# Nanobody design against a halobacterial DUF5615 protein

The target is a DUF5615 domain-containing protein from Halobacteria.

Target sequence: MSYRVLVGENLDPQTALFLRNRGHDALHVSEVLGSGTEDDAIAKYAREQEYVILTNDRDFVALERTHELKVVLATDNDMPAHEIANTVDELAELVPESTDLGRVTWV

Starting nanobody, numbered sequentially along the chain: QVQLQESGGGLVQAGGSLRLSCAASGSIFSITGMGWYRQAPGKQREFVAISGARRTLYAGSVKGRFTISRDNAKNTVYLQMNSLEPEDTAVYYCNVVTRYTSYWGQGTQVTVSA

Here is the predicted structure of the unmutated complex.
């Protein structure tokens, strides 16, 4: 199965490329919203387009306006883009329906 | 033909602990993951924890309180649930993922009283 993934601006854009290469519908925020886009706009876009958010930004997860989203939180800030993508790919293999994810999933 | 035998559910006070187990038997091959989902009354089923080939993954709501482990020789997965809260009350379902399909247990009730 594949996920629809919106990769947060603090993560390497290569993460989205690696995810697309594995068959996911993945975009980096900069590809659709431009750099410096406010968190409210990012959350609105993800909600409207039904993306799971992939981010390392714990403050983003804490925002009240993100409570309706499915967020995958990358907890190791030193993890390279291909390892983040491998982890998300394994998550999608083991949990085929992203609707079964809770509000936050730690990877 | 795969059979899943779940056990370990029950009633416990908040702050308590339970240990769930699920043994898979039958024509089992190519297991890639073993884990747990839960469904509370009136809510959608949600992922809790799964032990994959390379990684163990947890829902954020249980991280640090629940620990998943496997005994691959017995095709058995365990869920140690500590610091239980009333919000953990649900039917917990064993899930076994193979290369070809997944299998679901019939569920075990966990009830956490305040």
């Amino acid at each position: 199965m594949s996920y629809r993934v919106l990769v947060g601006e603090n993560l390497d854009p290569q993460t989205a490329l690696f995810l697309r290469n594995r068959g996911h519908d993945a975009l980096h925020v900069s590809e659709v919203l431009g750099s410096g886009t406010e968190d409210d706009a990012i959350a609105k876009y993800a909600r409207e387009q039904e993306y799971v958010i992939l981010t390392n930004d714990r403050d983003f997860v804490a925002l009240e306006r993100t409570h309706e989203l499915k967020v995958v939180l990358a907890t190791d800030n030193d993890m390279p883009a291909h390892e983040i993508a491998n982890t998300v790919d394994e998550l999608a293999e083991l949990v085929p329906e992203s609707t079964d994810l809770g509000r936050v999933t730690w990877v | 033909q795969v059979q899943l035998q779940e056990s370990g559910g029950g009633l416990v006070q908040a702050g308590g602990s339970l240990r769930l187990s699920c043994a898979a038997s039958g024509s089992i091959f190519s297991i890639t993951g073993m884990g747990w989902y839960r469904q509370a009354p009136g809510k959608q089923r949600e992922f809790v924890a799964i032990s994959g080939a390379r990684r163990t993954l947890y829902a954020g709501s249980v991280k640090g309180r629940f620990t998943i482990s496997r005994d691959n020789a017995k095709n058995t997965v365990y869920l140690q649930m500590n610091s239980l809260e009333p919000e953990d009350t649900a039917v917990y379902y064993c899930n076994v993922v193979t290369r070809y399909t997944s299998y679901w247990g019939q569920g075990t009730q966990v009830t956490v009283s305040a």

All structures and binding outcomes here are a model's predictions, not laboratory measurements.

## CDR1 and CDR2

Round 1. What happens when the starting nanobody takes Gly33Asp in CDR1, with Arg55Val and Ala59Leu in CDR2?

Result: The variant is far less likely to bind, by the model, and the start remains the reference. Arg55 had formed salt bridges with target Glu83 and Glu90, while Gly33 and Ala59 only grazed target Leu94 and Val104, respectively. The model cannot place the variant reliably, and no single swap can be blamed.

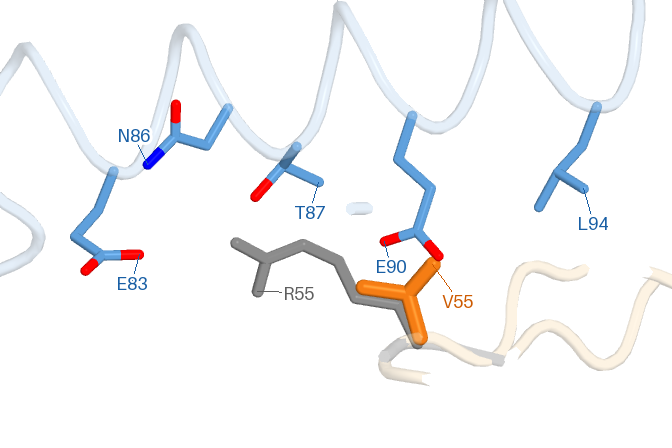
Arg55Val laid onto the earlier pose by target Glu83, Thr87 and Glu90, with the old side chain gray, the new one orange and target residues blue. The close-ups each come from a single predicted structure, whose polar contacts are dashed; the text counts only contacts that most of the models share.

Round 2. How does Tyr58Leu in CDR2 fare?

Result: It is computed to be unfavorable and is dropped. Tyr58 only brushed target Thr105 and Trp106, whereas Leu58 makes a backbone-to-backbone hydrogen bond with Trp106. These contacts do not explain the setback.

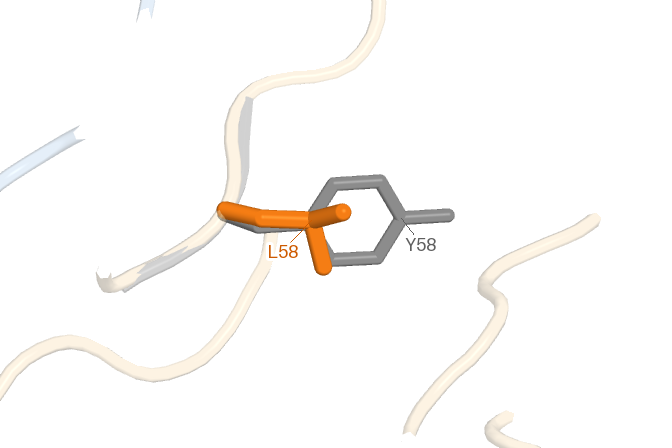
Tyr58Leu, with no target residue close enough to be drawn.

## The binder against the target's helix

Round 3. What do Ile50Met and Ala53Glu in CDR2 do together with Ser102Arg in CDR3?

Result: They are predicted to stabilize the complex, and all three enter the reference. Met50 rests against target Leu94 as isoleucine did, and Glu53 keeps alanine's backbone hydrogen bond to target Glu90. Where Ser102 had no lasting contact, the longer Arg102 hydrogen-bonds to the backbone of target Glu93 and Leu94 and lies against Pro96. That reach may help, but no swap is tested alone.

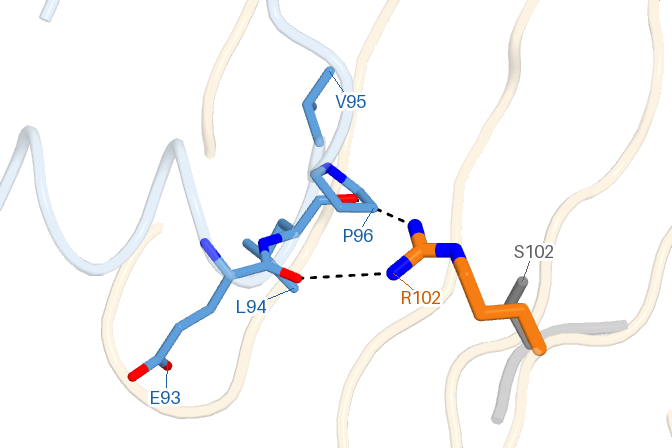
Ser102Arg beside target Glu93, Leu94, Val95 and Pro96.

Round 4. What comes of Leu57Phe in CDR2?

Result: By the model, this design is far more likely to bind, and it becomes the reference. Leu57 packed only against target Leu91. Phe57 reaches Thr87, Glu90, Leu91 and Leu94 on the target's helix, plus Val107 on a strand, and binder Phe47 gains contact with target Thr105. The broad ring probably fills a largely hydrophobic hollow that leucine only partly covered.

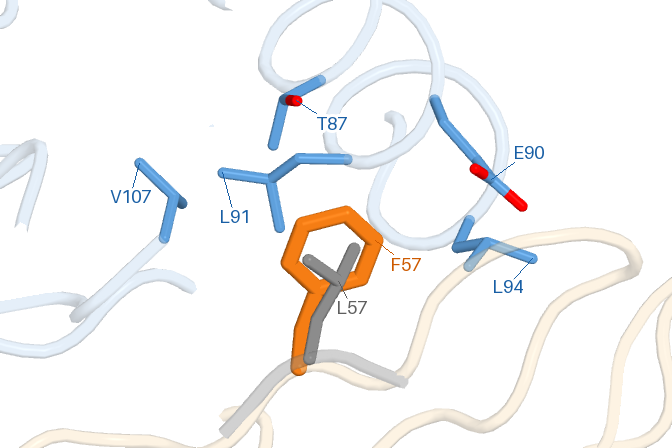
Leu57Phe among target Thr87, Glu90, Leu91, Leu94 and Val107.

Round 5. How do Arg55His and Phe57Val fare with Val97Trp in CDR3?

Result: The combination is predicted to destabilize the complex and is discarded. His55 keeps hydrogen bonds to target Thr87 and Glu90 but lacks the salt bridges, and Val57 reaches only target Leu91 and Val107. Trp97 packs against target Leu94 and Pro96 and bonds to Leu94's backbone, while binder Arg102 loses its backbone partners. Binder Glu53 also comes near the like charge of target Glu90. Losing the ring at 57 is one plausible cause among several.

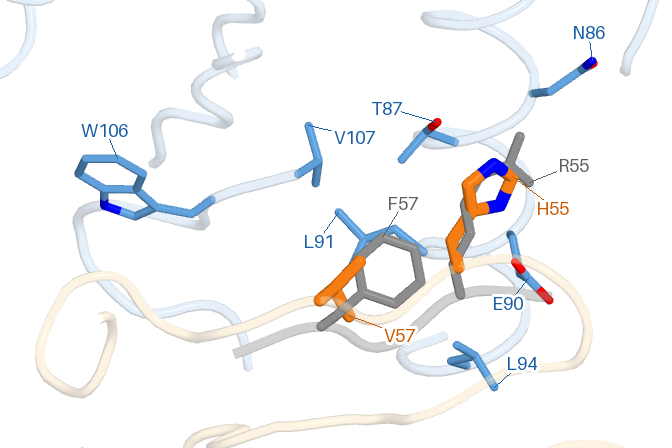
Arg55His and Phe57Val near target Thr87, Glu90, Leu91 and Val107.

Round 6. What about Gly33Ala, Arg55Ser and Val97Pro?

Result: This set is computed to be unfavorable, so the reference stands. Ala33 presses on target Leu94, which glycine only grazed, and Pro97 stays as peripheral as valine. Ser55 hydrogen-bonds to target Glu90 but gives up arginine's salt bridges and packing. Crowding at 33 or proline's rigid backbone could be responsible, but the swaps are not separated.

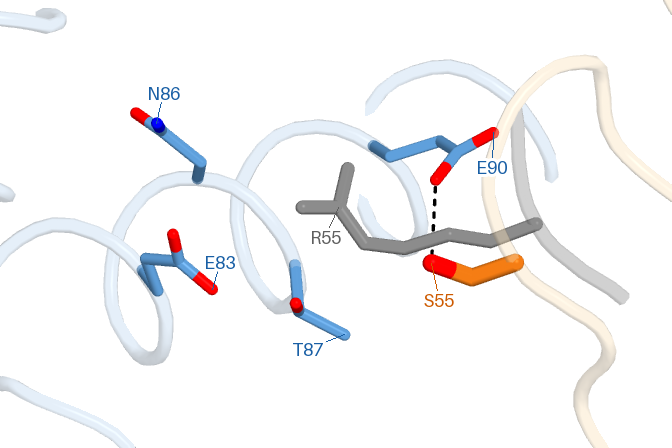
Arg55Ser facing target Glu83, Asn86, Thr87 and Glu90.

Round 7. What is the effect of three aromatics, Arg54Phe, Arg55Tyr and Arg102Tyr?

Result: Predicted stability is about the same, and none is kept. Phe54 adds packing against target Glu90. Tyr55 lies along target Asn86, Thr87 and Glu90 without salt bridges, and Tyr102 retains target Pro96 and the bond to Glu93's backbone. The arginines' positive charges therefore seem dispensable here.

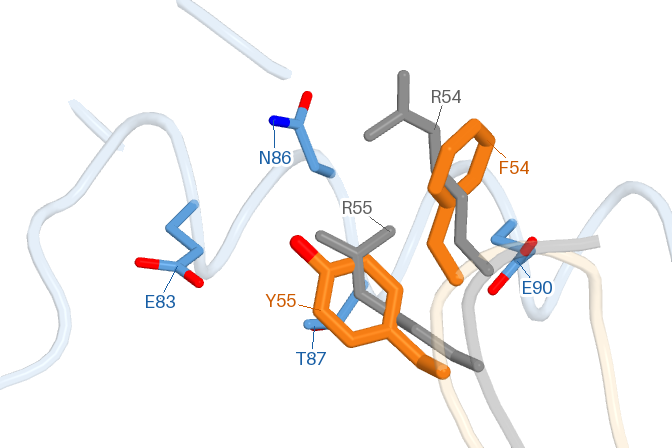
Arg54Phe and Arg55Tyr by target Glu83, Asn86, Thr87 and Glu90.

## The CDR2 loop at target Glu90

Round 8. How does the complex respond to Gly52Tyr?

Result: The swap is predicted to destabilize it greatly and is rejected. Gly52 made only glancing contact with target Glu90 and Leu94. Tyr52 packs against both and hydrogen-bonds to target Glu93, but binder residues 53, 54 and 55 all lose their backbone hydrogen bonds to Glu90. The ring probably pushes the loop out of position.

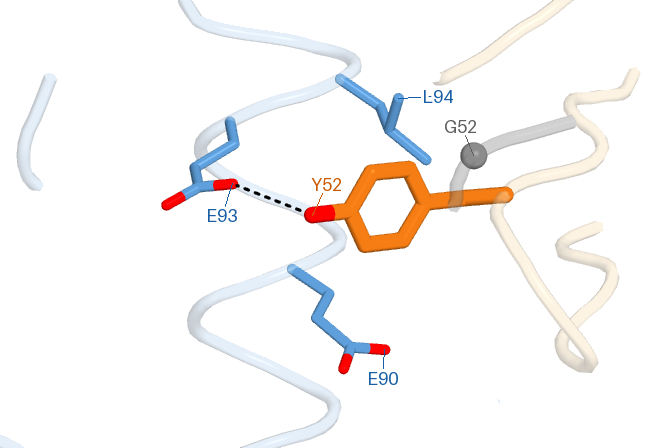
Gly52Tyr against target Glu90, Glu93 and Leu94.

Round 9. What does shortening a side chain with Arg54Ala do?

Result: It is computed to be roughly neutral, and Arg54 stays. In the reference, this residue holds target Glu90 through its backbone, which alanine does equally well.

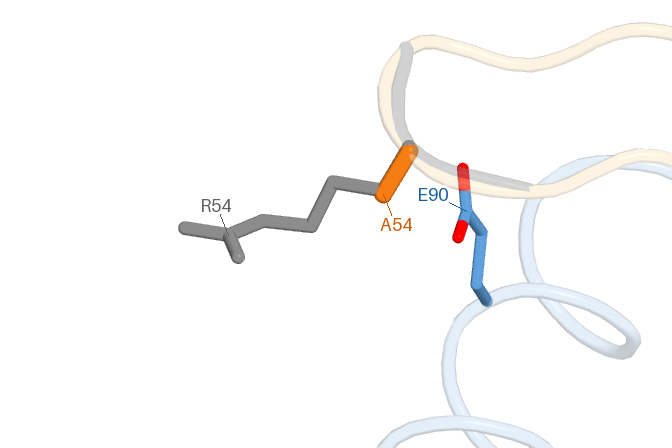
Arg54Ala next to target Glu90.

Round 10. And a branched, hydrophobic side chain, Arg54Ile?

Result: The variant is about as likely to bind, by the model, and is not adopted. Ile54 keeps the same backbone bond to target Glu90 and adds nothing.

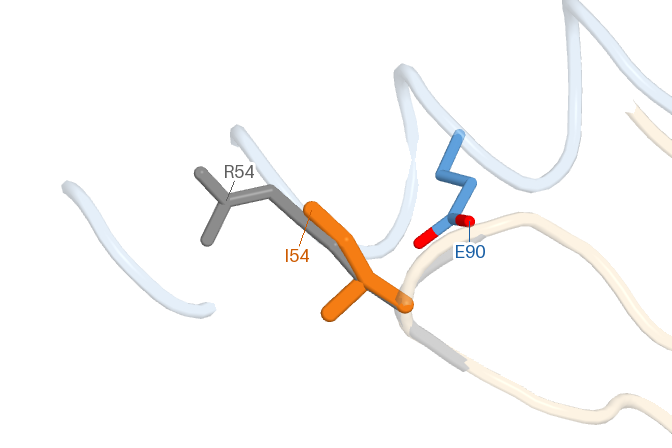
Arg54Ile beside target Glu90.

Round 11. What about Arg54Lys, which preserves the charge?

Result: Predicted stability hardly moves, and the reference is unchanged. Lys54 also bonds to target Glu90 through its backbone, forming no salt bridge.

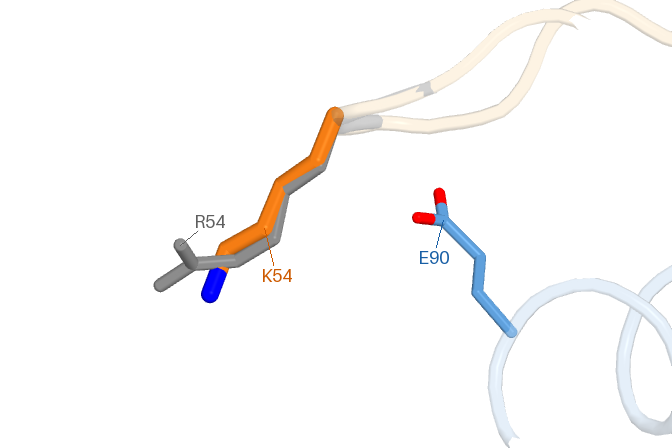
Arg54Lys near target Glu90.

## Around the rim of the interface

Round 12. How do Arg54Ser, Tyr58Arg and Arg102Asn work together?

Result: The model makes this variant less likely to bind, and it is set aside. Ser54 keeps its bond to target Glu90, though binder Arg55 loses its backbone bond there. Arg58 gains a backbone bond with target Trp106. The short Asn102 loses arginine's hydrogen bonds and scarcely reaches target Pro96. Lost reach at 102 may matter, as may replacing Tyr58, which also went badly in round 2.

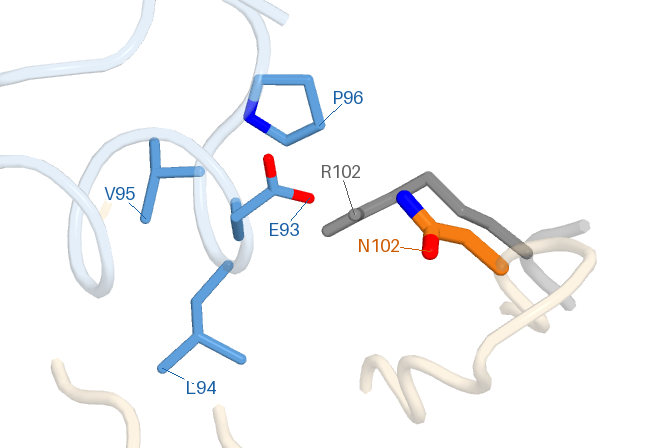
Arg102Asn by target Glu93, Leu94, Val95 and Pro96.

Round 13. What does Arg54Tyr do on its own?

Result: It is computed to be neither favorable nor unfavorable and is not kept. Tyr54 preserves the backbone bond to target Glu90 and packs against that residue, apparently to little effect.

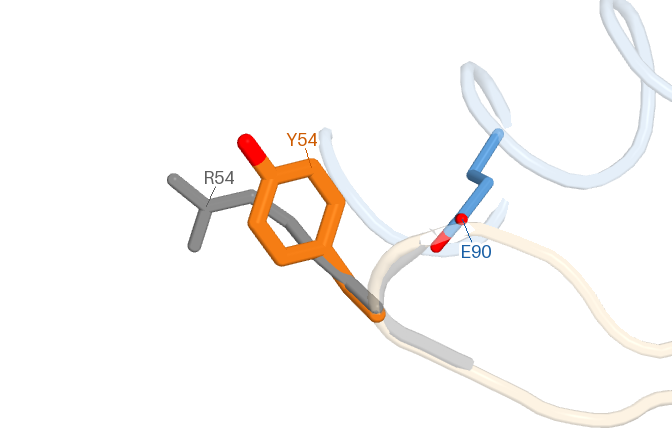
Arg54Tyr alongside target Glu90.

Round 14. How does Ala59Leu fare alone?

Result: The complex is predicted to be about as stable, so Ala59 remains. Leucine trades a faint touch on target Val104 for packing against target Gly102, and binder Tyr58 gains a backbone bond with target Trp106. This tolerance suggests that Leu59 was not the main problem in round 1, although the background differs.

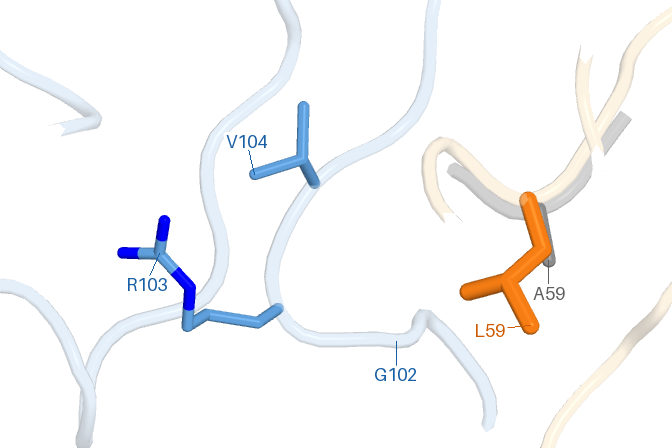
Ala59Leu near target Gly102, Arg103 and Val104.

Round 15. What follows from Gly33Asn in CDR1?

Result: The swap is computed to be unfavorable and is dropped. Asn33 packs against target Leu94, but the backbone bonds from binder residues 53 to 55 to target Glu90 vanish, as with Tyr52. There seems to be little room here, which also fits the variants carrying Asp33 and Ala33.

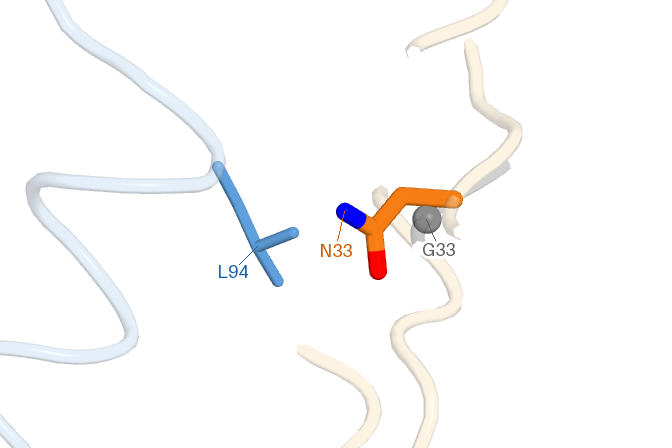
Gly33Asn against target Leu94.

Round 16. What does Arg55Ser do without other swaps?

Result: By the model, binding is about as likely as before, and Arg55 is retained. Serine gives up both salt bridges and the packing along the target's helix, yet keeps the backbone bond and another hydrogen bond to Glu90. Exposed salt bridges often contribute little because water competes for the charges. This points to Ala33 or Pro97 as the likelier trouble in round 6.

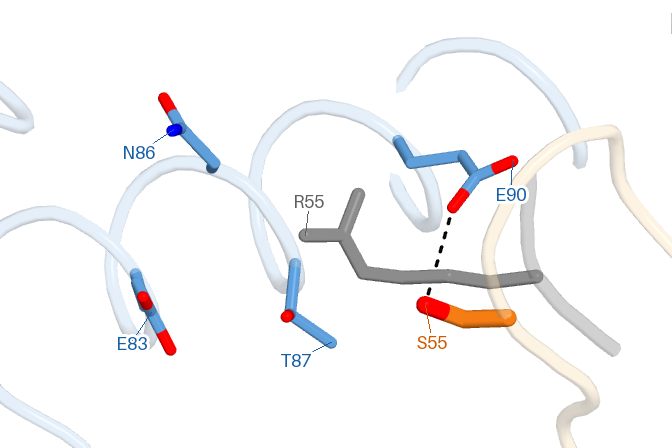
Arg55Ser opposite target Glu83, Asn86, Thr87 and Glu90.

Round 17. How do Arg54Ser, Ala59Thr and Arg102Lys fare together?

Result: The set is computed to be about neutral, and the reference holds. Ser54 keeps the backbone bond to target Glu90, and Thr59 only skims target Gly102 and Val104. Lys102 loses arginine's hydrogen bonds but still lies against target Pro96, suggesting that this packing matters more than those bonds.

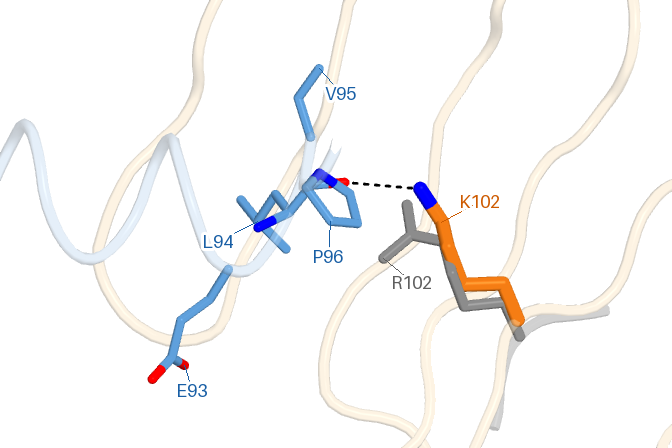
Arg102Lys beside target Glu93, Leu94, Val95 and Pro96.

## What the target wants from a binder

The best design comes from round 4 and carries Ile50Met, Ala53Glu, Leu57Phe and Ser102Arg. It has a confidently modelled interface and is far more likely to bind than the start, by the model.

Its sequence: QVQLQESGGGLVQAGGSLRLSCAASGSIFSITGMGWYRQAPGKQREFVAMSGERRTFYAGSVKGRFTISRDNAKNTVYLQMNSLEPEDTAVYYCNVVTRYTRYWGQGTQVTVSA

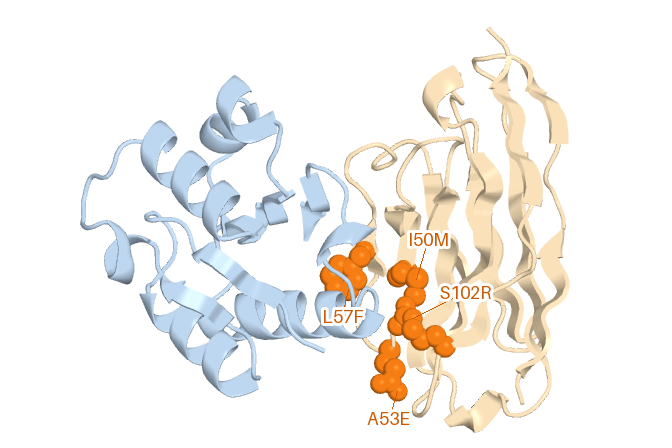
The whole complex, with the target pale blue, the binder pale orange and side chains that differ from the start as orange spheres.

Above all, the predictions favor phenylalanine at binder position 57, spanning target Thr87, Glu90, Leu91, Leu94 and Val107. They also favor a CDR2 loop whose backbone at 53 to 55 hydrogen-bonds to target Glu90. Side chains matter less in that loop: position 54 accepts small, bulky or charged residues, and 55 tolerates serine.

At binder position 102, a side chain long enough to reach target Pro96 appears useful, though the evidence comes only from combined swaps. Met50 covers target Leu94. In the framework, Tyr37 and Arg45 meet target Asp100, Phe47 packs against target Val95, Leu101 and Thr105, and Gly60 bonds to the backbone of target Val104. No round tests these framework residues.

The predictions argue against adding side chains at binder Gly33 or Gly52, shrinking Phe57 or replacing Tyr58. New contacts are computed to be a poor trade when they cost the loop its backbone hold on target Glu90.